Changing a minibinder against an Acinetobacter YfiR family protein

Target, the YfiR family protein: MSWRKSYFSQAVLLCSLGVIPLGYAQAHPVNANHLVSGILSYVTWSTNLNQINFCVIDGPANFISANIFDPTPQIIQPQNVKRFNYTAEQLLKPAASNPATHCQVYYFVQTSDTVQQQIINRNPLKILTLSENNPECSIGSAFCIYLSKRQFKFKVNLDSLKASQVRVNSKVLLLSQQQEEQE

Starting minibinder: MPDNYAPLNLKPVDKKNGGKIIIVKPRKSKKKYTEEQMEEIQRRFDAIQKGESDNAFDEFMKYLKSLDQ

Predicted starting complex, target first:
């Protein structure tokens, strides 16, 4: 069938716009921006912090967009969040040679769970840890983000969170429930 | 470097070590918790993070389950 039949195409195109699978592409493109921003918003940060240094490790990030922390009229952050990019190799250096000693957040992308744990053990306490590729969530990051059935979810390892000494409001446990209601 | 209580830090992943892992996923119920329930959730969550008792995690999960009936 030729797609060039113009008058048939216009009448059918109006009907086809509802049938074209652009609908699930328009049914809220899947990213974890809301989820990650929400987790950060439920952390009790030091009142002395003017800036949260969000350090992406072994990126680029797959689940969050480059503009996740850009100011918007609808989102007002209590602290300024600034994004940095490092490799796991850089974070494993001694502190004098480690460029990432200023981080408040480790956001691990490709970093293995074992290497995540090595980095966590070498660095000071009170760093929030999240990951994109830690399916077991048994070691490494405290928050392990994953995509399932076109929806972002996360696991929280409470032993890892306790060891980090990062305090988190329990409302973090409700974050992913709200995304189902946007259909 | 501080010790982060990382007896888990150099070992392979071991699910049987029973890390206290919560899966946060969408629930079908649209019921909102009351203010009193949220305060109790917060108190129990804090107890887990402070290590106040050996069974704090299990009691927390039972409490959450009871709210979703």
């Amino acid at each position: 069938m030729s797609w060039r039949k113009s008058y048939f195409s216009q009448a059918v195109l109006l009907c086809s716009l509802g049938v074209i699978p652009l609908g699930y592409a328009q049914a809220h493109p899947v990213n974890a921006n809301h989820l990650v921003s929400g987790i950060l918003s439920y952390v009790t940060w030091s009142t002395n912090l003017n800036q949260i240094n969000f350090c992406v490790i072994d990126g680029p990030a797959n689940f969050i967009s480059a503009n996740i922390f850009d100011p918007t009229p609808q989102i007002i952050q209590p602290q300024n969040v600034k994004r940095f990019n490092y490799t796991a190799e850089q974070l494993l250096k001694p502190a004098a040679s480690n460029p990432a000693t200023h981080c408040q957040v480790y956001y691990f992308v490709q970093t293995s769970d074992t290497v995540q744990q090595q980095i966590i053990n070498r660095n000071p306490l009170k760093i929030l840890t999240l990951s994109e590729n830690n399916p077991e969530c048994s070691i490494g990051s405290a928050f392990c983000i994953y995509l399932s059935k076109r929806q972002f979810k996360f696991k929280v390892n409470l032993d890892s969170l306790k060891a980090s000494q990062v305090r988190v409001n329990s409302k973090v446990l409700l974050l992913s429930q709200q995304q189902e209601e946007q259909e | 470097m501080p010790d982060n209580y990382a007896p888990l830090n150099l070992k392979p992943v071991d699910k049987k070590n029973g890390g206290k892992i919560i899966i946060v996923k969408p629930r079908k119920s649209k019921k909102k918790y009351t203010e009193e329930q949220m305060e109790e959730i917060q108190r129990r969550f804090d107890a887990i993070q402070k290590g106040e008792s050996d069974n704090a995690f299990d009691e927390f999960m039972k409490y959450l389950k009871s709210l979703d009936q």

All structures and binding outcomes here are computational predictions, not findings from an assay.

1. The first change is I41->T, in the binder's first helix, where isoleucine only grazes target S170. This variant is predicted to bind more strongly than the starting design and becomes the reference. T41 also just grazes S170, but the binder shifts, and its Q49 now packs against target K162 and hydrogen-bonds to the backbone of L158 and K162. The benefit is probably indirect.

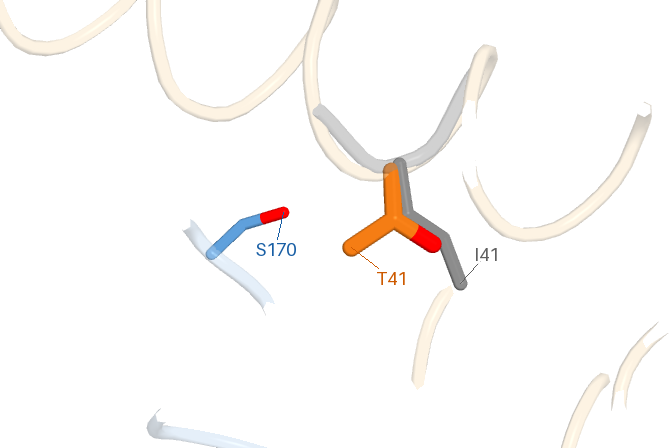
I41->T near target S170, with the old side chain gray, the new one orange and target residues blue. Here and below, any dashes link polar atoms that lie close in one sampled model; the text counts only contacts that most of the models share.

2. I23->D alters the binder's second strand, where isoleucine rests against target K155. Predicted affinity turns out essentially unchanged, so the reference stays. D23 keeps that contact and adds packing and a hydrogen bond with target Y146. Binder I21 gains target S138 while binder P26 loses target S176, so gains and losses may cancel.

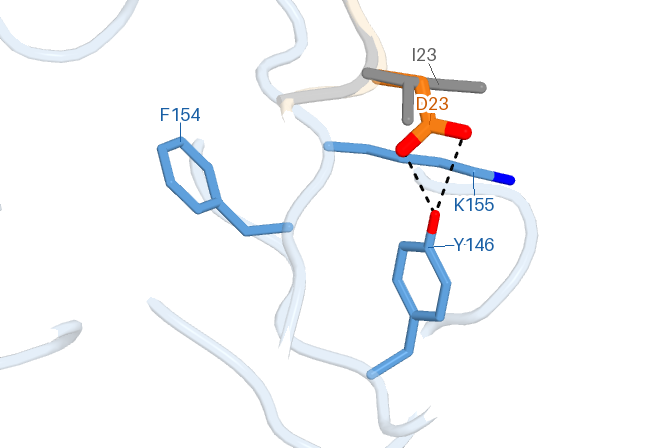
I23->D with target Y146, F154 and K155.

3. V24->K, Y33->L and Q49->L come together. Binder V24 pairs backbones with target F154 and packs against F154 and L173, loop residue Y33 touches target L174, and Q49 bonds to the target backbone at L158 and K162. Modelled affinity is greatly diminished, and the reference stands. No reliable pose emerges. Lysine brings charge into a hydrophobic contact and leucine cannot make glutamine's side-chain hydrogen bonds, but the effects cannot be separated.

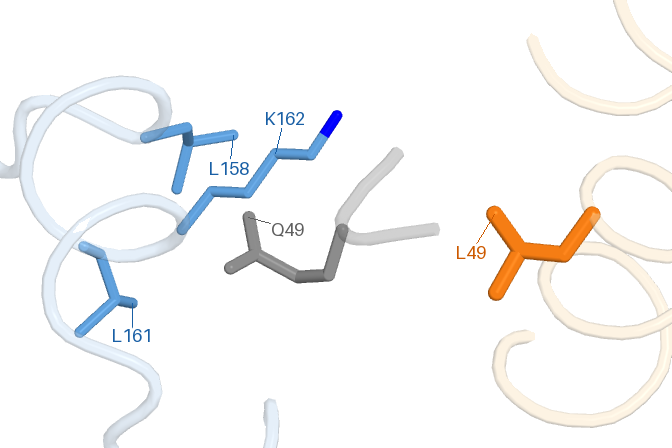
Q49->L with target L158, L161 and K162.

4. K25->L replaces a second-strand lysine that lies against the like-charged target K153. The variant is predicted to be a weaker binder than the reference and is dropped. L25 still touches K153, without the repulsion, yet binder Q49 loses its hold on target L158 and K162. That distant loss may outweigh any local relief.

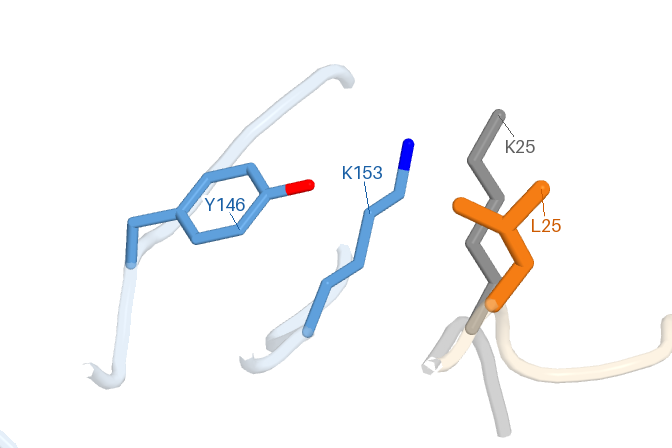
K25->L with target Y146 and K153.

5. I21->V and I22->T alter neighbors in the second strand. Binder I21 packs against target K155 and N157, while I22 pairs backbones with target V156 and touches L158 and L173. Computed affinity turns out much lower, and neither change is kept. The binder has no dependable placement. Both side chains shrink and threonine adds polarity, which plausibly weakens the packing that supports the paired strands.

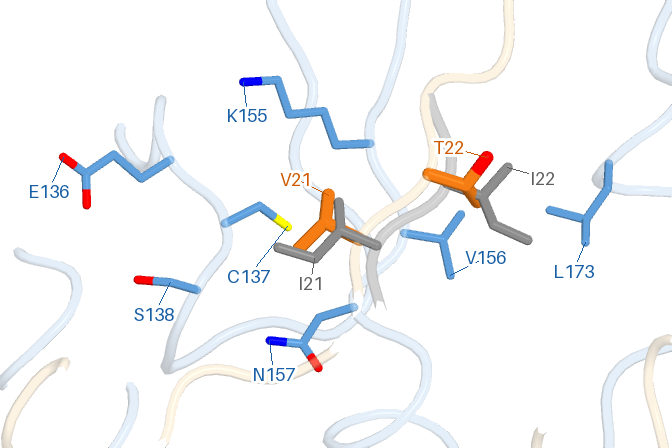
I21->V and I22->T with target S138, K155, V156, N157 and L173.

6. Q49->Y replaces the first-helix glutamine that touches target K162 and bonds to the backbone of L158 and K162. Predicted affinity is diminished, leaving the reference in place. Y49 packs against target L161 and K162 and bonds to K162 through its own backbone, but the side-chain hydrogen bonds are gone. Ring packing seems a poor substitute for the amide here.

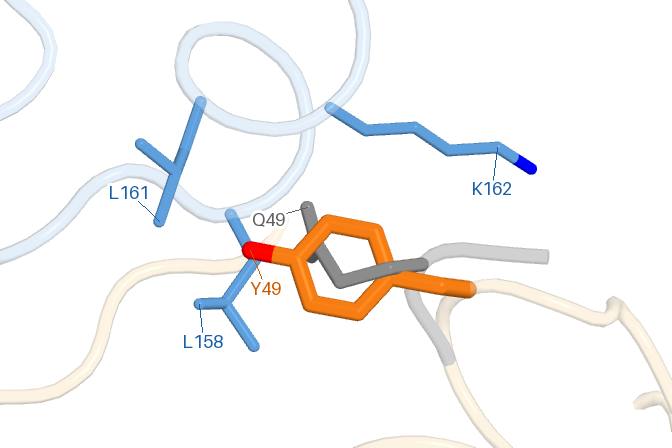
Q49->Y with target L158, L161 and K162.

7. This variant combines G19->K, K25->L and Q42->D. Binder G19, in a loop, skims target D159, K25 lies against target K153, and Q42, in the first helix, hydrogen-bonds to target S170. It is modelled as a stronger binder and becomes the reference. D42 bonds to target N169 and S170, while K19 and L25 touch the target only lightly. The pose shifts: binder L8 and L10 reach target L173, and L8 also L174, although I22 loses L173 and P26 and R27 lose backbone bonds. The new leucine packing may help, but no single change can be credited, and K25->L alone was unfavorable earlier.

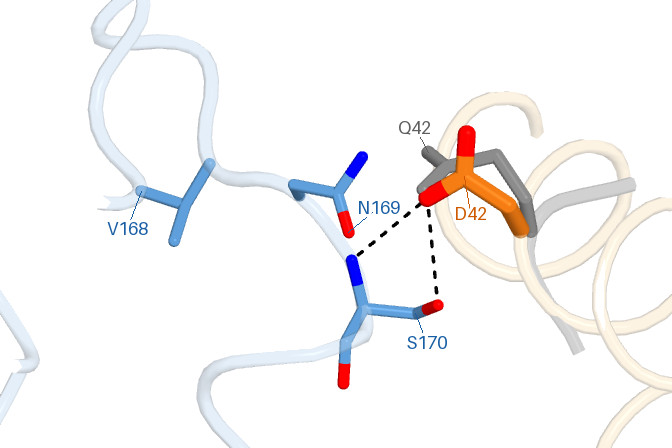
Q42->D with target V168, N169 and S170.

8. Next come P26->R, D42->Q and D46->K. Binder P26, just past the second strand, touches target E180, D42 bonds to target N169 and S170, and D46 forms a salt bridge with target R167. Expected affinity turns out far lower, so the reference holds. No convincing complex is found. Turning the salt bridge into a pair of positive charges is one suspect, and losing proline's rigidity is another.

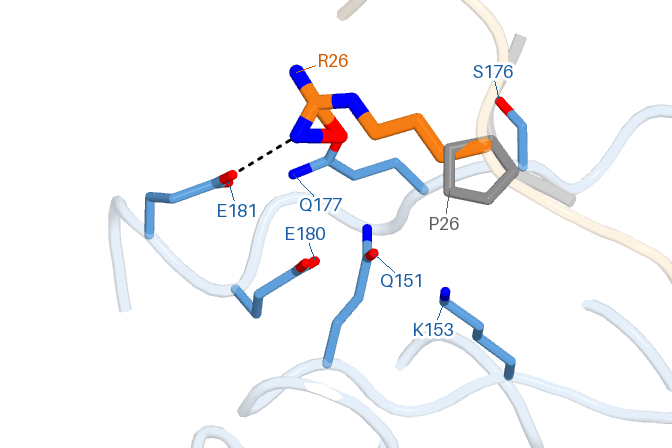
P26->R with target Q151, K153, S176, Q177, E180 and E181.

9. K19->G, Q49->P and G51->S are made together. Binder K19 skims target S138, I139 and D159, and G51 skims target K162. Binder Q49 now packs against target L161, R167 and V168 and bonds to the V168 backbone. Predicted affinity is sharply diminished, and the variant is set aside. Its pose is uncertain. Proline lacks the side-chain amide and tends to break helices, making it a likely, though unproven, cause.

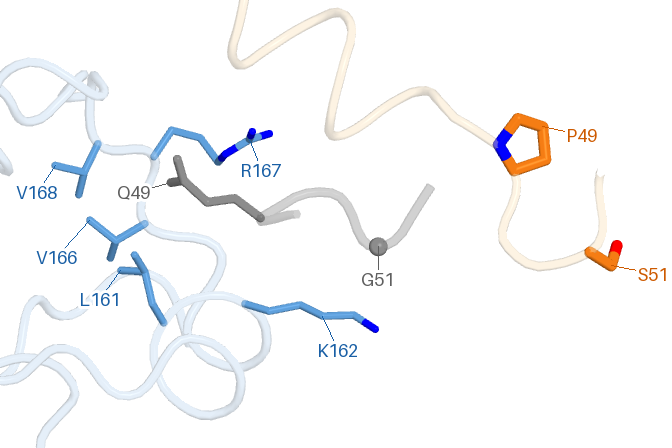
Q49->P and G51->S with target L161, K162, V166, R167 and V168.

10. V24->K is paired with K50->T and E59->A. Binder V24 sits against target F154 and L173, K50 lies against the like-charged target R167, and E59, in the second helix, has no lasting target contact. The variant is predicted to be a much weaker binder, so the reference is kept. It yields no trustworthy pose. Both variants carrying V24->K fare this way, suggesting that the hydrophobic site resists a charge, though the change is never tested alone.

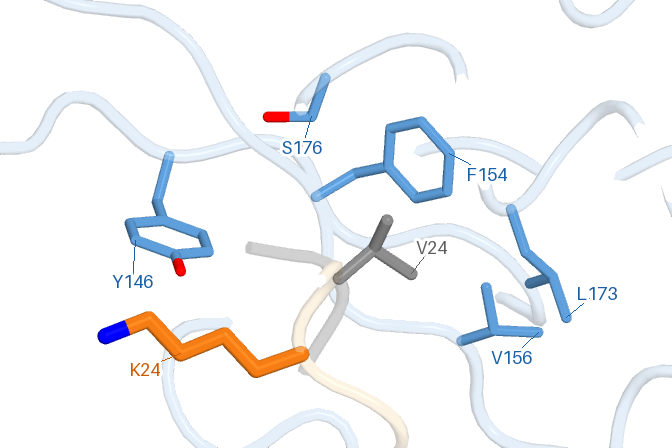
V24->K with target Y146, F154, V156, L173 and S176.

11. A6->P accompanies I23->D. Binder A6, in the N-terminal loop, brushes target L174 and Q177, and I23 rests against target K155. Computed affinity turns out higher, making this the reference. P6 packs against L174 and Q177, and D23 again bonds to target Y146 while touching K155. Proline may fill the gap and stiffen the loop. I23->D alone was neutral, but on a different reference, so either change could contribute.

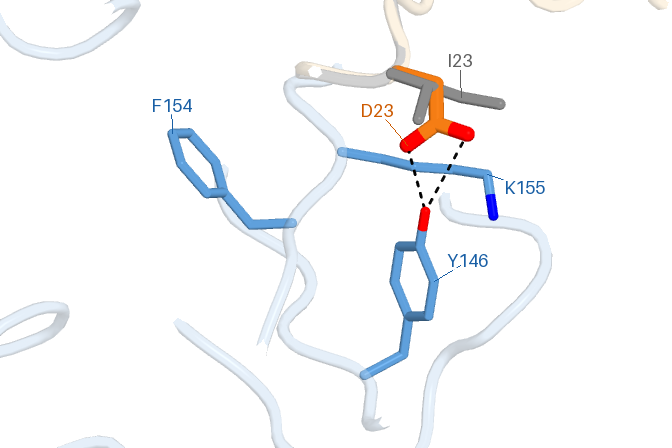
I23->D with target Y146, F154 and K155.

12. D3->N removes a charge near the binder's N-terminus, where aspartate has no persistent target contact. Predicted affinity is about retained, and the reference keeps D3. N3 makes no lasting contact either, which probably explains the indifference. Binder P26 loses target E180 at no evident cost.

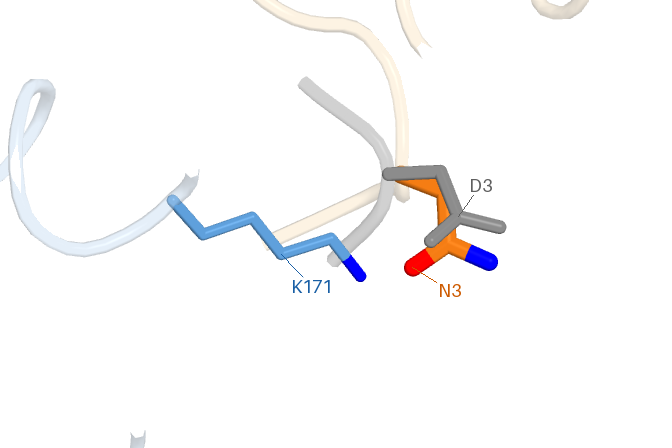
D3->N with target K171.

13. This variant carries K20->H and K50->R. Binder K20, just before the second strand, makes backbone bonds to target L158 and D159 and a salt bridge with D159, while K50 touches target R167. It is expected to be a stronger binder and becomes the reference. H20 keeps the backbone bonds and trades the salt bridge for a hydrogen bond, and R50 only grazes R167. Binder M38 gains target K171, while binder Q49 loses its packing with target V168. These contacts do not clearly explain the gain.

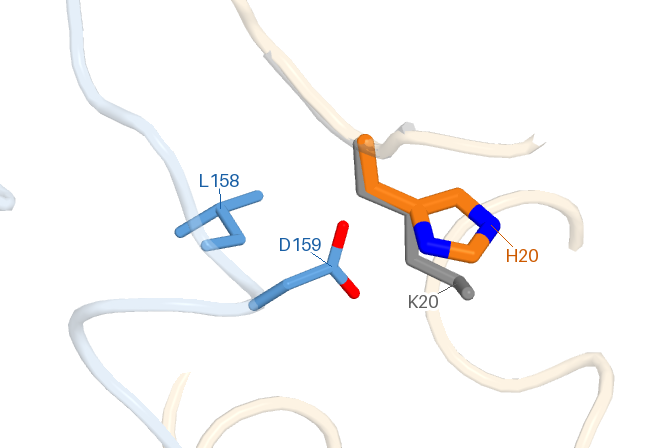
K20->H with target L158 and D159.

14. P26->L and R27->K alter the loop after the second strand. Binder P26 packs against target K153, and R27 brushes target L174, Q177 and E180. Modelled affinity turns out much lower, and the reference stays. The binder takes a different pose, with L26 against target K171, L174 and L175 and K27 making no stable contact. Proline may help set the strand's exit path, which would also fit the variant containing P26->R.

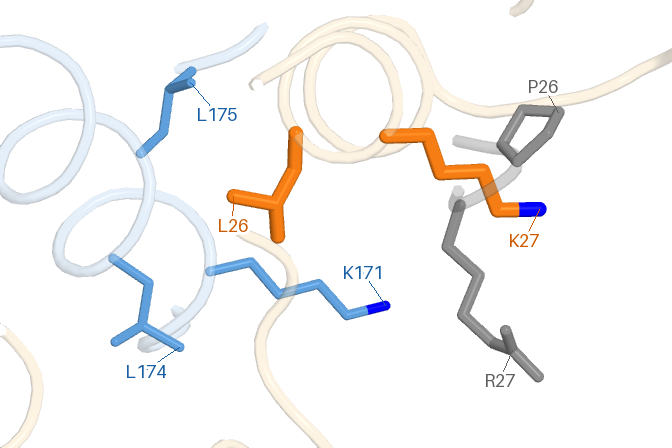
P26->L and R27->K with target K171, L174 and L175.

15. Y5->F, I21->H and L25->Q are combined. Binder Y5 touches target K171, I21 packs against target C137, S138, K155 and N157, and the L25 backbone bonds to target S176. Predicted affinity is greatly diminished, and the changes are discarded. F5 keeps K171, H21 bonds to N157 and the C137 backbone but leaves K155, and Q25 loses the S176 bond. Binder D42 and F60 gain contacts, while V13, K19 and M38 lose some. The new polar bonds may not repay the disturbed packing along the strand.

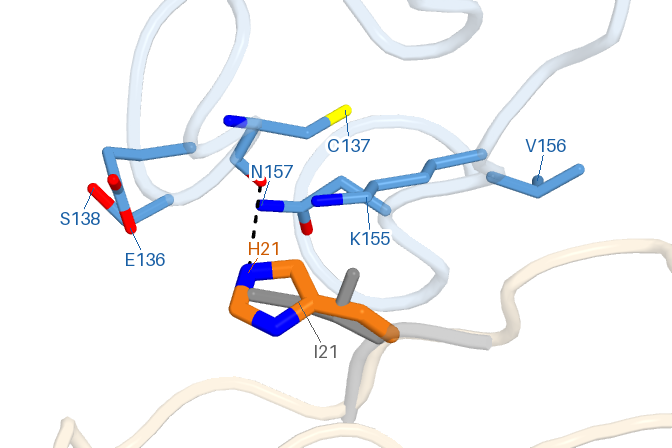
I21->H with target C137, S138, K155 and N157.

The best design is variant 13, carrying A6->P, G19->K, K20->H, I23->D, K25->L, I41->T, Q42->D and K50->R. It is predicted to bind far more strongly than the starting design, with a confidently modelled interface.

Final sequence: MPDNYPPLNLKPVDKKNGKHIIDVLPRKSKKKYTEEQMEETDRRFDAIQRGESDNAFDEFMKYLKSLDQ

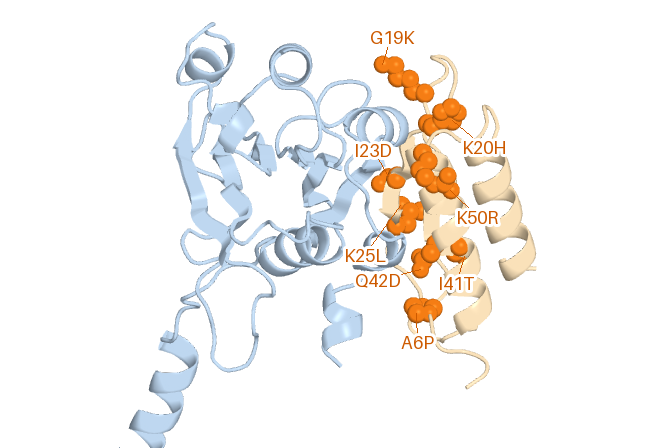
The final complex, with the target pale blue, the binder pale orange and side chains that differ from the start as orange spheres.

For this target, the predictions favor a binder whose residues 20, 22 and 24 pair backbones with target L158, V156 and F154. The strand appears to want hydrophobic side chains at I21, I22 and V24, followed by proline at 26. Position 23 accepts isoleucine or an aspartate that bonds to target Y146, and position 20 accepts lysine or histidine facing target D159.

They also favor nonpolar cover for the target's leucines: binder P6, L8 and L10 over L173 and L174, and F45, I48 and F57 around L158. Polar side chains suit the first helix where it meets target R167 to S170, with D42 bonding to S170 and Q49 to the V168 backbone.

Avoid tyrosine at binder position 49. On the weaker evidence of combined changes, also avoid leucine or proline there, lysine at 24 or 46, smaller or more polar residues at 21 and 22, and replacing P26.